# Redesigning a minibinder against a HisA/hisF family protein

The target is a HisA/hisF family protein from Planctomycetota, or possibly one domain of it.

Target sequence: MRVIAAIDILNGQVVRGLSGIRESYKPLISKVTKAIAPFKLIMEMREALGITDFYIADLDAILAGQKNERLYSSLVKEGIKIYLDAGSKNCADLQYLMSLNVFKVVAGLETIESIRELKFAAQMLGSRLVFSLDMKDGVPFTTREELVLKSPQSIMMEAINAGVDHLFILDLAKVGIGKGVSTDSLVAKARAQSEEIFIMAGGGIGSFQDVTSLKTSGANAVVVSSSLHDGTFDRETLKLISAL

Starting binder: MTEEEYRRRARELLAEIRALRRGYREDRRKHGASEATRIFLRLMSRGYRRVVRLAKEYRRSLAQ

Backbone model:
């Protein structure tokens, strides 16, 4: 089981991940690092935990179009595998991100402008593309009228049929809470459709048991945040997860 | 609730949420990134909670 550390960046600094119920900003509290500068924080996490895979949601890019490209370049030079969400709307945006030598690029449910653009991206980028199926409490997290009425399973099937072979199943209502998973059923449905698809799962992963449940459901990777910082997933636990 | 009423109410809520993005860019220029983002995330969280509630109400009406 691959472990991917989730990092949100705002105003060039690491912030607590977005939550659907968050009404106030709170600083990151971590047992493994006191840094808030992203480069130093990521390097200290690698040293403490041995993690080299990082899912970066660049909120400066997503919200304001201001990519932290020097940060991406510096991390790539250090051998960090970046899964980058920079708010890409179309295939051309995703291709630009690939030109920055990040490990994978993320097409998000809310930000990719159409299924047609997702299909173009899958054809052009292959396994370097990840589709993020974002939900909030089991409802598709989108401002598109035509998508909000669809089940998450229907949207997942459209992405798979478009040629997506890396899928990220995320429930935002569970991010940063660490109270168990809500994505097991959808992960199992995705695995039932394809033995070859790479499945990442996130939201509410708070124990080794949650990881084993996702593994049994057919996930290949877990995307985690708070459990890396509160001592739940220490270096020894992460070694056990990697052996799953 | 009918499907037509659900679609109308959802359209209205989603339009309000999309407008928050336009307000964010103006607030970012006027007040800086940290304050604008704090306000935006709060408003987005409140606005989308209404969308989730509406979607669940509609699902329940289909089960009846």
């Amino acid at each position: 089981m691959r472990v991917i550390a989730a990092i949100d960046i705002l105003n060039g600094q690491v912030v607590r991940g977005l939550s659907g119920i968050r009404e106030s900003y709170k600083p990151l509290i971590s047992k493994v690092t006191k840094a808030i500068a992203p480069f130093k924080l990521i390097m200290e996490m690698r040293e403490a935990l041995g993690i080299t895979d990082f899912y970066i949601a660049d909120l400066d890019a997503i919200l304001a179009g201001q990519k932290n490209e020097r940060l991406y370049s510096s991390l790539v030079k250090e051998g960090i595998k970046i899964y980058l969400d920079a708010g890409s709307k179309n295939c051309a945006d995703l291709q630009y991100l690939m030109s920055l030598n990040v490990f994978k690029v993320v097409a998000g449910l809310e930000t990719i402008e159409s299924i047609r653009e997702l299909k173009f991206a899958a054809q052009m980028l292959g396994s370097r593309l990840v589709f993020s199926l974002d939900m909030k409490d089991g409802v598709p997290f989108t401002t598109r009228e035509e998508l909000v009425l669809k089940s998450p399973q229907s949207i997942m099937m459209e992405a798979i049929n478009a040629g997506v072979d890396h899928l990220f199943i995320l429930d935002l209502a569970k991010v940063g809470i660490g109270k168990g998973v809500s994505t097991d059923s959808l992960v199992a449905k995705a695995r039932a459709q394809s033995e070859e698809i790479f499945i990442m799962a996130g939201g509410g992963i708070g124990s080794f048991q949650d990881v084993t449940s996702l593994k049994t459901s057919g996930a290949n990777a877990v995307v985690v945040s708070s459990s890396l910082h509160d001592g739940t997933f220490d270096r020894e636990t992460l070694k056990l997860i990697s052996a799953l | 609730m009918t499907e037509e009423e659900y679609r109308r109410r959802a359209r209205e809520l989603l339009a309000e949420i999309r407008a928050l993005r336009r307000g964010y860019r103006e607030d970012r220029r006027k007040h800086g990134a940290s304050e604008a983002t704090r306000i935006f995330l709060r408003l987005m969280s409140r606005g989308y909670r209404r969308v989730v509630r509406l979607a669940k109400e509609y699902r329940r009406s289909l089960a009846q």

All structures, and all verdicts on whether a change strengthens, weakens or maintains binding, are computed rather than measured.

## Round 1

What follows from changing binder Ala33 to Pro and Glu57 to Ala?

Prediction: The modelled interface improves, and this design becomes the parent, the base for further replacements. Like alanine, Pro33 rests against target Asn11, and it may stiffen the binder's loop. Position 57 has no lasting contact either way. Elsewhere, binder Arg59 gains a hydrogen bond to the target backbone while binder Arg21 loses one. Neither replacement can be credited alone.

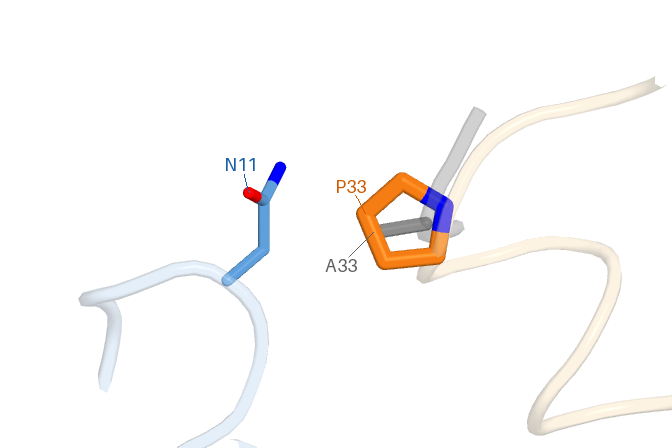
Binder Ala33 to Pro beside target Asn11, with the old side chain gray, the new one orange and the target blue. Throughout, dashed lines are the polar contacts of just the one model drawn; some don't hold up in repeat predictions, and the text doesn't count them.

## Round 2

How does the binder fare with His31 to Asn and Tyr48 to His?

Prediction: The pair improves the modelled interface and is carried forward. In the second helix, Tyr48 lay against target Lys136, Phe141 and Thr142 and hydrogen-bonded to the nearby target backbone. His48 keeps only the Phe141 contact, and position 31 stays unengaged. These contacts do not readily explain the gain.

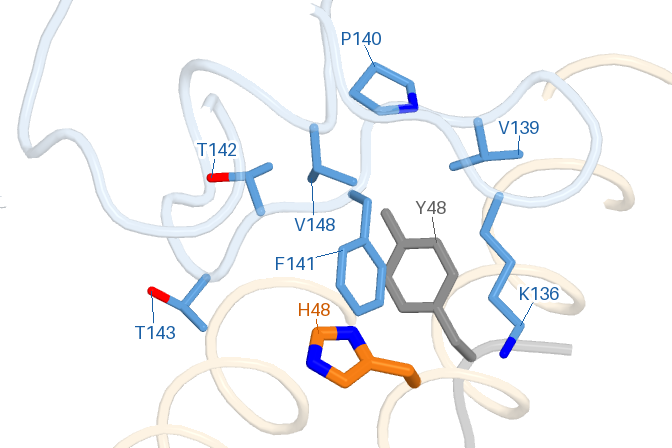
Binder Tyr48 to His, with target residues including Lys136, Phe141 and Thr142.

## Round 3

What if binder Arg18 changes to Asn and Val52 to Asp?

Prediction: The modelled interface deteriorates sharply, so the parent stays. Arg18 pressed against target Thr143 and hydrogen-bonded to its backbone, whereas the shorter Asn18 hardly reaches it. Asp52 largely loses valine's packing against target Lys136 and Val139. Lost reach and lost nonpolar contact may both contribute.

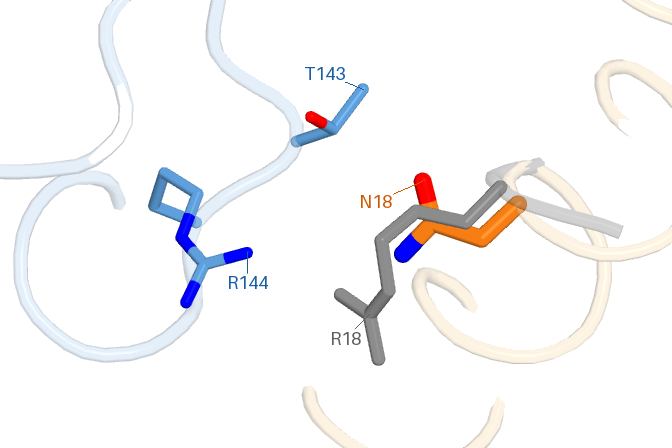
Binder Arg18 to Asn near target Thr143 and Arg144.

## Round 4

What comes of Ala10 to Val, Met44 to Ile, Ser45 to Thr and Arg49 to Asp in the binder?

Prediction: Together they improve the modelled interface, and all four enter the parent. In the first helix, Val10 nestles against target Val148 and Leu149, where alanine only grazed Val148. In the second, Thr45 keeps serine's hydrogen bond to target Glu23 and adds packing. The charge reversal at binder position 49 trades a salt bridge with target Glu23 for one with Lys136. Position 44 makes no steady contact before or after. Closer fit and the new charge pairing are plausible causes, but their shares are unknown.

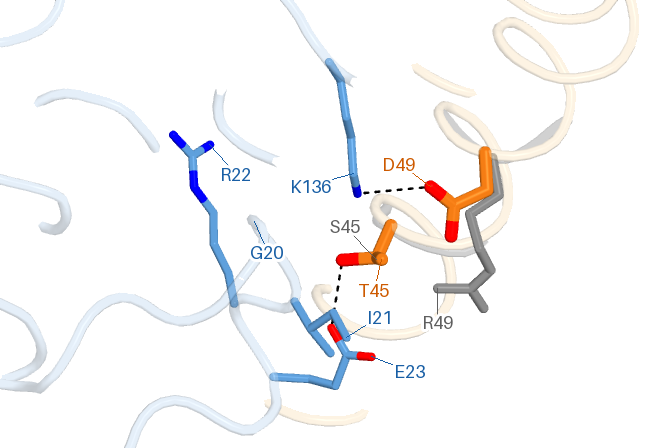
Binder Ser45 to Thr and Arg49 to Asp, with target residues including Glu23 and Lys136.

## Round 5

How do Leu14 to Gly and Ile17 to Asn, both in the first helix, affect the binder?

Prediction: A large deterioration of the modelled interface follows, and the parent stands. Leu14 covered target Thr143, Glu145 and Val148, but glycine only brushes Thr143 and may also loosen the helix. Asn17 meets Thr143 more closely than isoleucine did, while binder Arg18 loses its hold there.

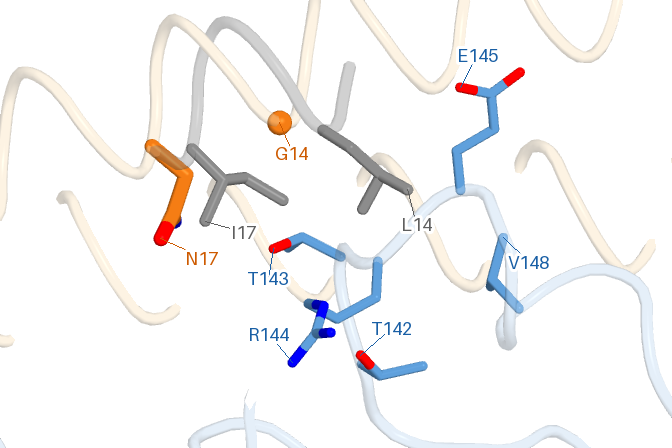
Binder Leu14 to Gly and Ile17 to Asn near target Thr143, Glu145 and Val148.

## Round 6

What is the effect of binder Arg25 to Lys and Arg60 to Ala?

Prediction: The modelled interface holds about steady, and neither replacement is kept. Lys25 retains arginine's positive charge and its contact with target Ala64. Binder position 60 has no lasting target partner in either form.

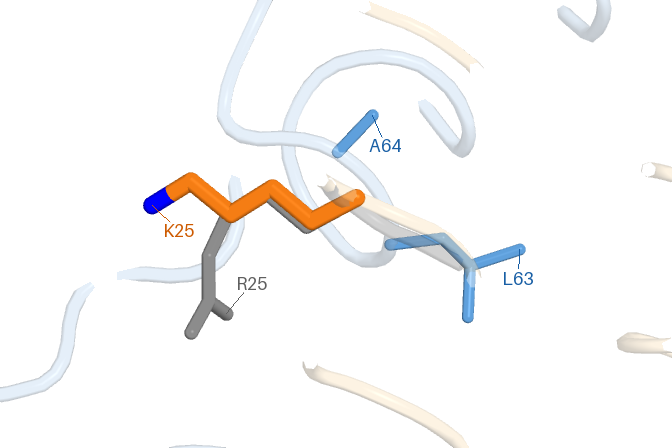
Binder Arg25 to Lys beside target Leu63 and Ala64.

## Round 7

What happens with binder Leu14 to Tyr and Tyr24 to Asp?

Prediction: The modelled interface deteriorates greatly, and the parent is retained. Leu14 had lain against target Thr143, Glu145 and Val148, and Tyr24 against target Leu63 and Ala64. The variant cannot be placed reliably on the target, so its contacts are unknown. A charged aspartate may suit the nonpolar Leu63 patch poorly, and tyrosine may be too bulky at 14.

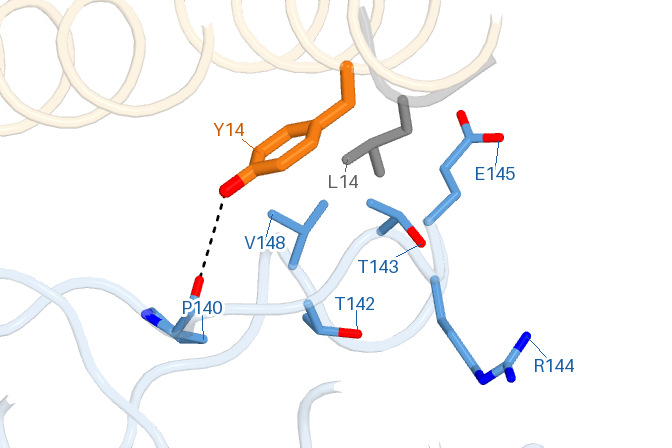
Binder Leu14 to Tyr, with target residues including Thr143, Glu145 and Val148.

## Round 8

Where do Arg29 to Gly and Lys56 to His leave the binder?

Prediction: Little changes in the modelled interface, so the parent continues. His56 exchanges lysine's salt bridge with target Asp137 for hydrogen bonds to that residue's side chain and backbone, apparently a fair trade. Binder position 29 only skims target Gln66 in both designs.

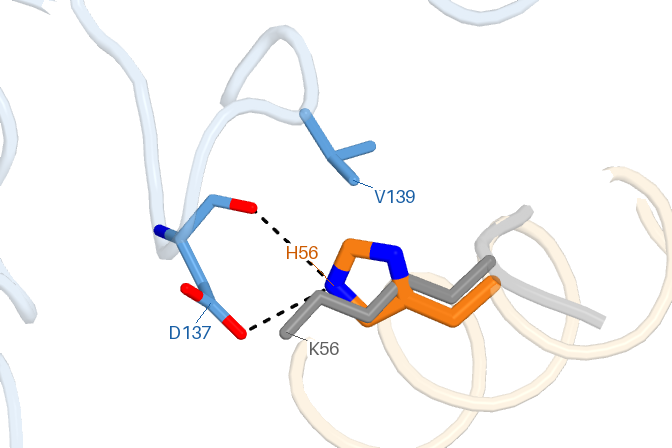
Binder Lys56 to His beside target Asp137 and Val139.

## Round 9

What results from pairing binder Leu14 to Tyr with Arg28 to His?

Prediction: The modelled interface deteriorates, and both are dropped. Tyr14 spreads beyond leucine's footprint to target Thr142 and Arg144, but binder Arg11 loses its salt bridge to target Glu145. His28 preserves hydrogen bonds to target Asn11 and Gln66 while losing arginine's salt bridge to Asp60. The larger ring at 14 may disturb its neighbours, though its effect is not isolated.

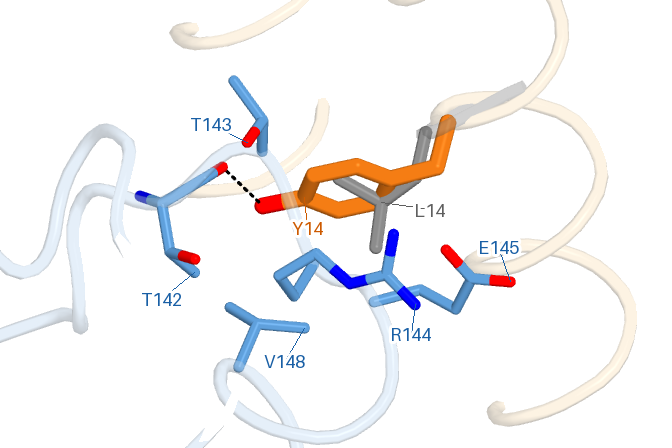
Binder Leu14 to Tyr near target Thr142 through Glu145 and Val148.

## Round 10

How does the binder respond to Arg25 to Lys and Arg28 to Met?

Prediction: The modelled interface is about as good as before, and the parent stays. Both positions still touch target Ala64, but Met28 gives up the polar bonds to target Asn11, Asp60 and Gln66. That network may add little overall, perhaps because exposed polar groups interact just as well with water.

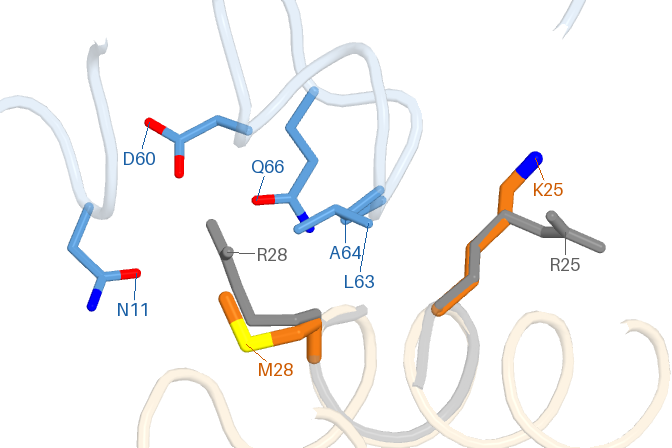
Binder Arg28 to Met and Arg25 to Lys near target Asn11, Asp60, Ala64 and Gln66.

## Round 11

What do Ala55 to Ile and Lys56 to His do in the binder's second helix?

Prediction: They leave the modelled interface roughly level and are not adopted. Ile55 leans on target Val139 as alanine did, so extra bulk seems to offer little. His56 again substitutes hydrogen bonds for the salt bridge with target Asp137.

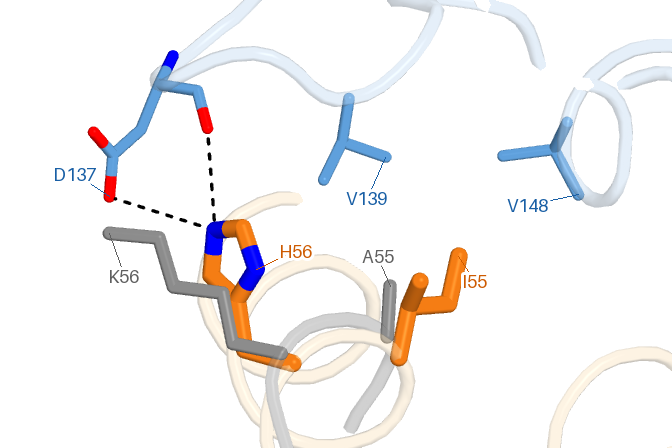
Binder Lys56 to His and Ala55 to Ile with target Asp137, Val139 and Val148.

## Round 12

What about binder Arg25 to Lys with Ile39 to Tyr?

Prediction: The modelled interface is essentially unchanged, and the parent remains. Lys25 maintains the contact with target Ala64, and neither side chain at binder position 39 steadily engages the target.

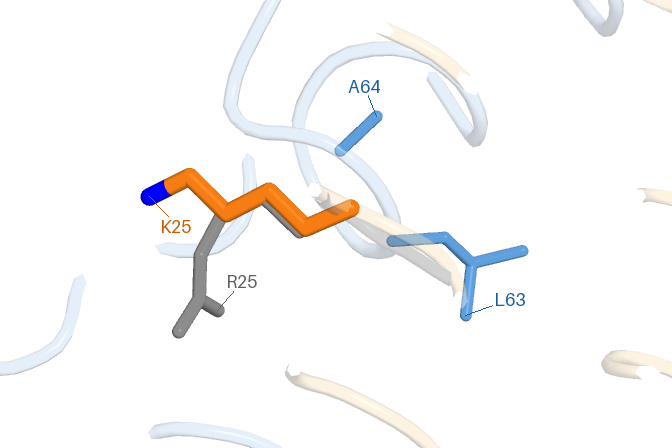
Binder Arg25 to Lys next to target Leu63 and Ala64.

## Round 13

What happens when binder Arg25 to Lys accompanies Lys56 to His?

Prediction: No clear shift appears in the modelled interface, and the pair is set aside. Lys25 still meets target Ala64, while His56 sits against target Asp137 with hydrogen bonds in place of the salt bridge. Keeping the same partners probably explains the tolerance.

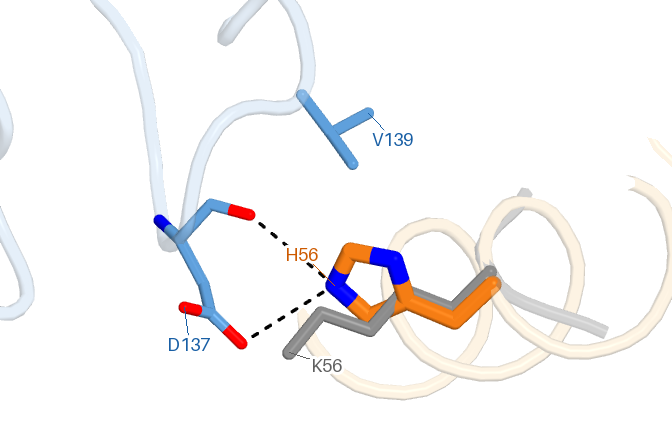
Binder Lys56 to His near target Asp137 and Val139.

## Round 14

How do binder Arg28 to Lys and Pro33 to Glu compare with the parent?

Prediction: The modelled interface comes out about even, so neither is taken forward. Lys28 keeps the salt bridge to target Asp60 and the hydrogen bond to Asn11, but not the one to Gln66. In the binder's loop, Glu33 touches target Asn11 as proline did and adds a hydrogen bond. Small gains and losses may cancel.

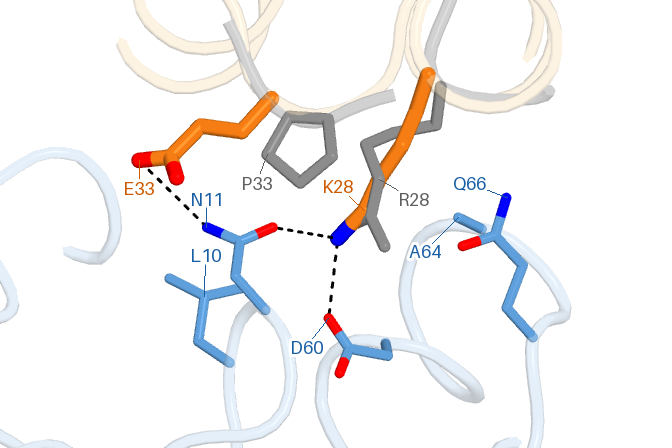
Binder Arg28 to Lys and Pro33 to Glu near target Asn11, Asp60 and Gln66.

## Round 15

What follows from binder Val10 to Trp and Arg29 to Ser?

Prediction: With this pair the modelled interface deteriorates, and the parent is kept. Trp10 leaves target Leu149, retains Val148 and extends across Thr142 through Glu145. Binder Leu14 and Arg18 both lose packing, suggesting that the large ring crowds them out. Ser29 gives up only a faint contact with target Gln66.

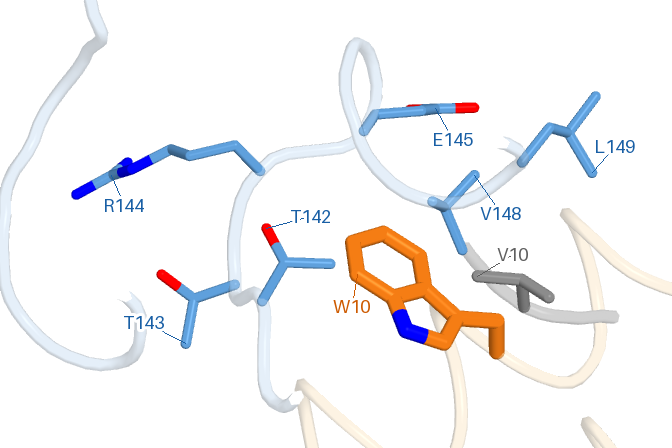
Binder Val10 to Trp with target Thr142 through Glu145, Val148 and Leu149.

## Round 16

How does the binder fare with Arg7 to Phe and Leu14 to Gln?

Prediction: The modelled interface deteriorates severely, and both are discarded. Phe7 keeps the contact with target Leu149 and adds Glu145. Gln14 hydrogen-bonds to the backbone of target Thr143 but abandons Glu145 and Val148. Binder Arg18 loses its own bond to that backbone, and binder Val10 parts from target Val148 and Leu149. A polar residue at 14 may unsettle this cluster, though Phe7 could contribute.

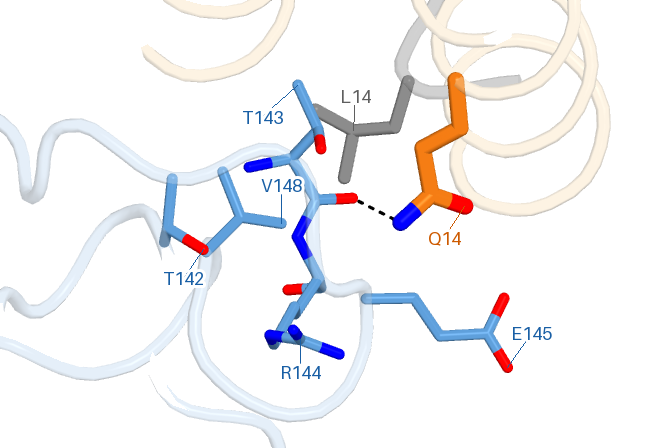
Binder Leu14 to Gln near target Thr143, Glu145 and Val148.

## The final design and what the target wants

The best design comes from round 4 and is predicted to be far better than the start. It carries Ala10 to Val, His31 to Asn, Ala33 to Pro, Met44 to Ile, Ser45 to Thr, Tyr48 to His, Arg49 to Asp and Glu57 to Ala, and its interface is modelled with confidence.

Final binder: MTEEEYRRRVRELLAEIRALRRGYREDRRKNGPSEATRIFLRLITRGHDRVVRLAKAYRRSLAQ

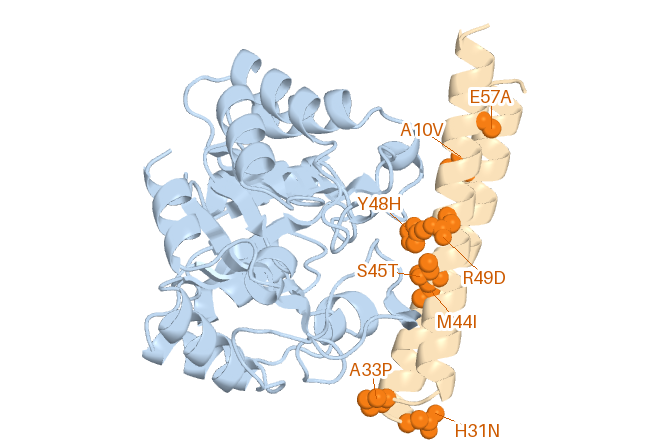
The final complex, with the target pale blue, the binder pale orange and side chains that differ from the start as orange spheres.

On the binder's first helix, the predictions favor moderately sized nonpolar side chains, Val10 and Leu14, against the target stretch from Thr143 to Leu149. Long arginines flank them, with binder Arg11 pairing with target Glu145 and binder Arg18 reaching the backbone of target Thr143. The binder's aromatic Tyr24 covers target Leu63 and Ala64.

On the second helix, the favored design offers Thr45 to target Glu23, His48 to target Phe141, acidic Asp49 to target Lys136, and nonpolar Val52 and Ala55 to target Val139. Lysine or histidine at binder position 56 suits target Asp137. Binder positions 25, 28, 33 and 55 also appear to allow alternatives.

The predictions argue against glycine, glutamine or tyrosine at binder position 14, tryptophan at 10, asparagine at 18, and aspartate at 24 or 52, although each was tested only alongside another replacement. They favor preserving the fit around binder Leu14 over adding contacts at its neighbours' expense.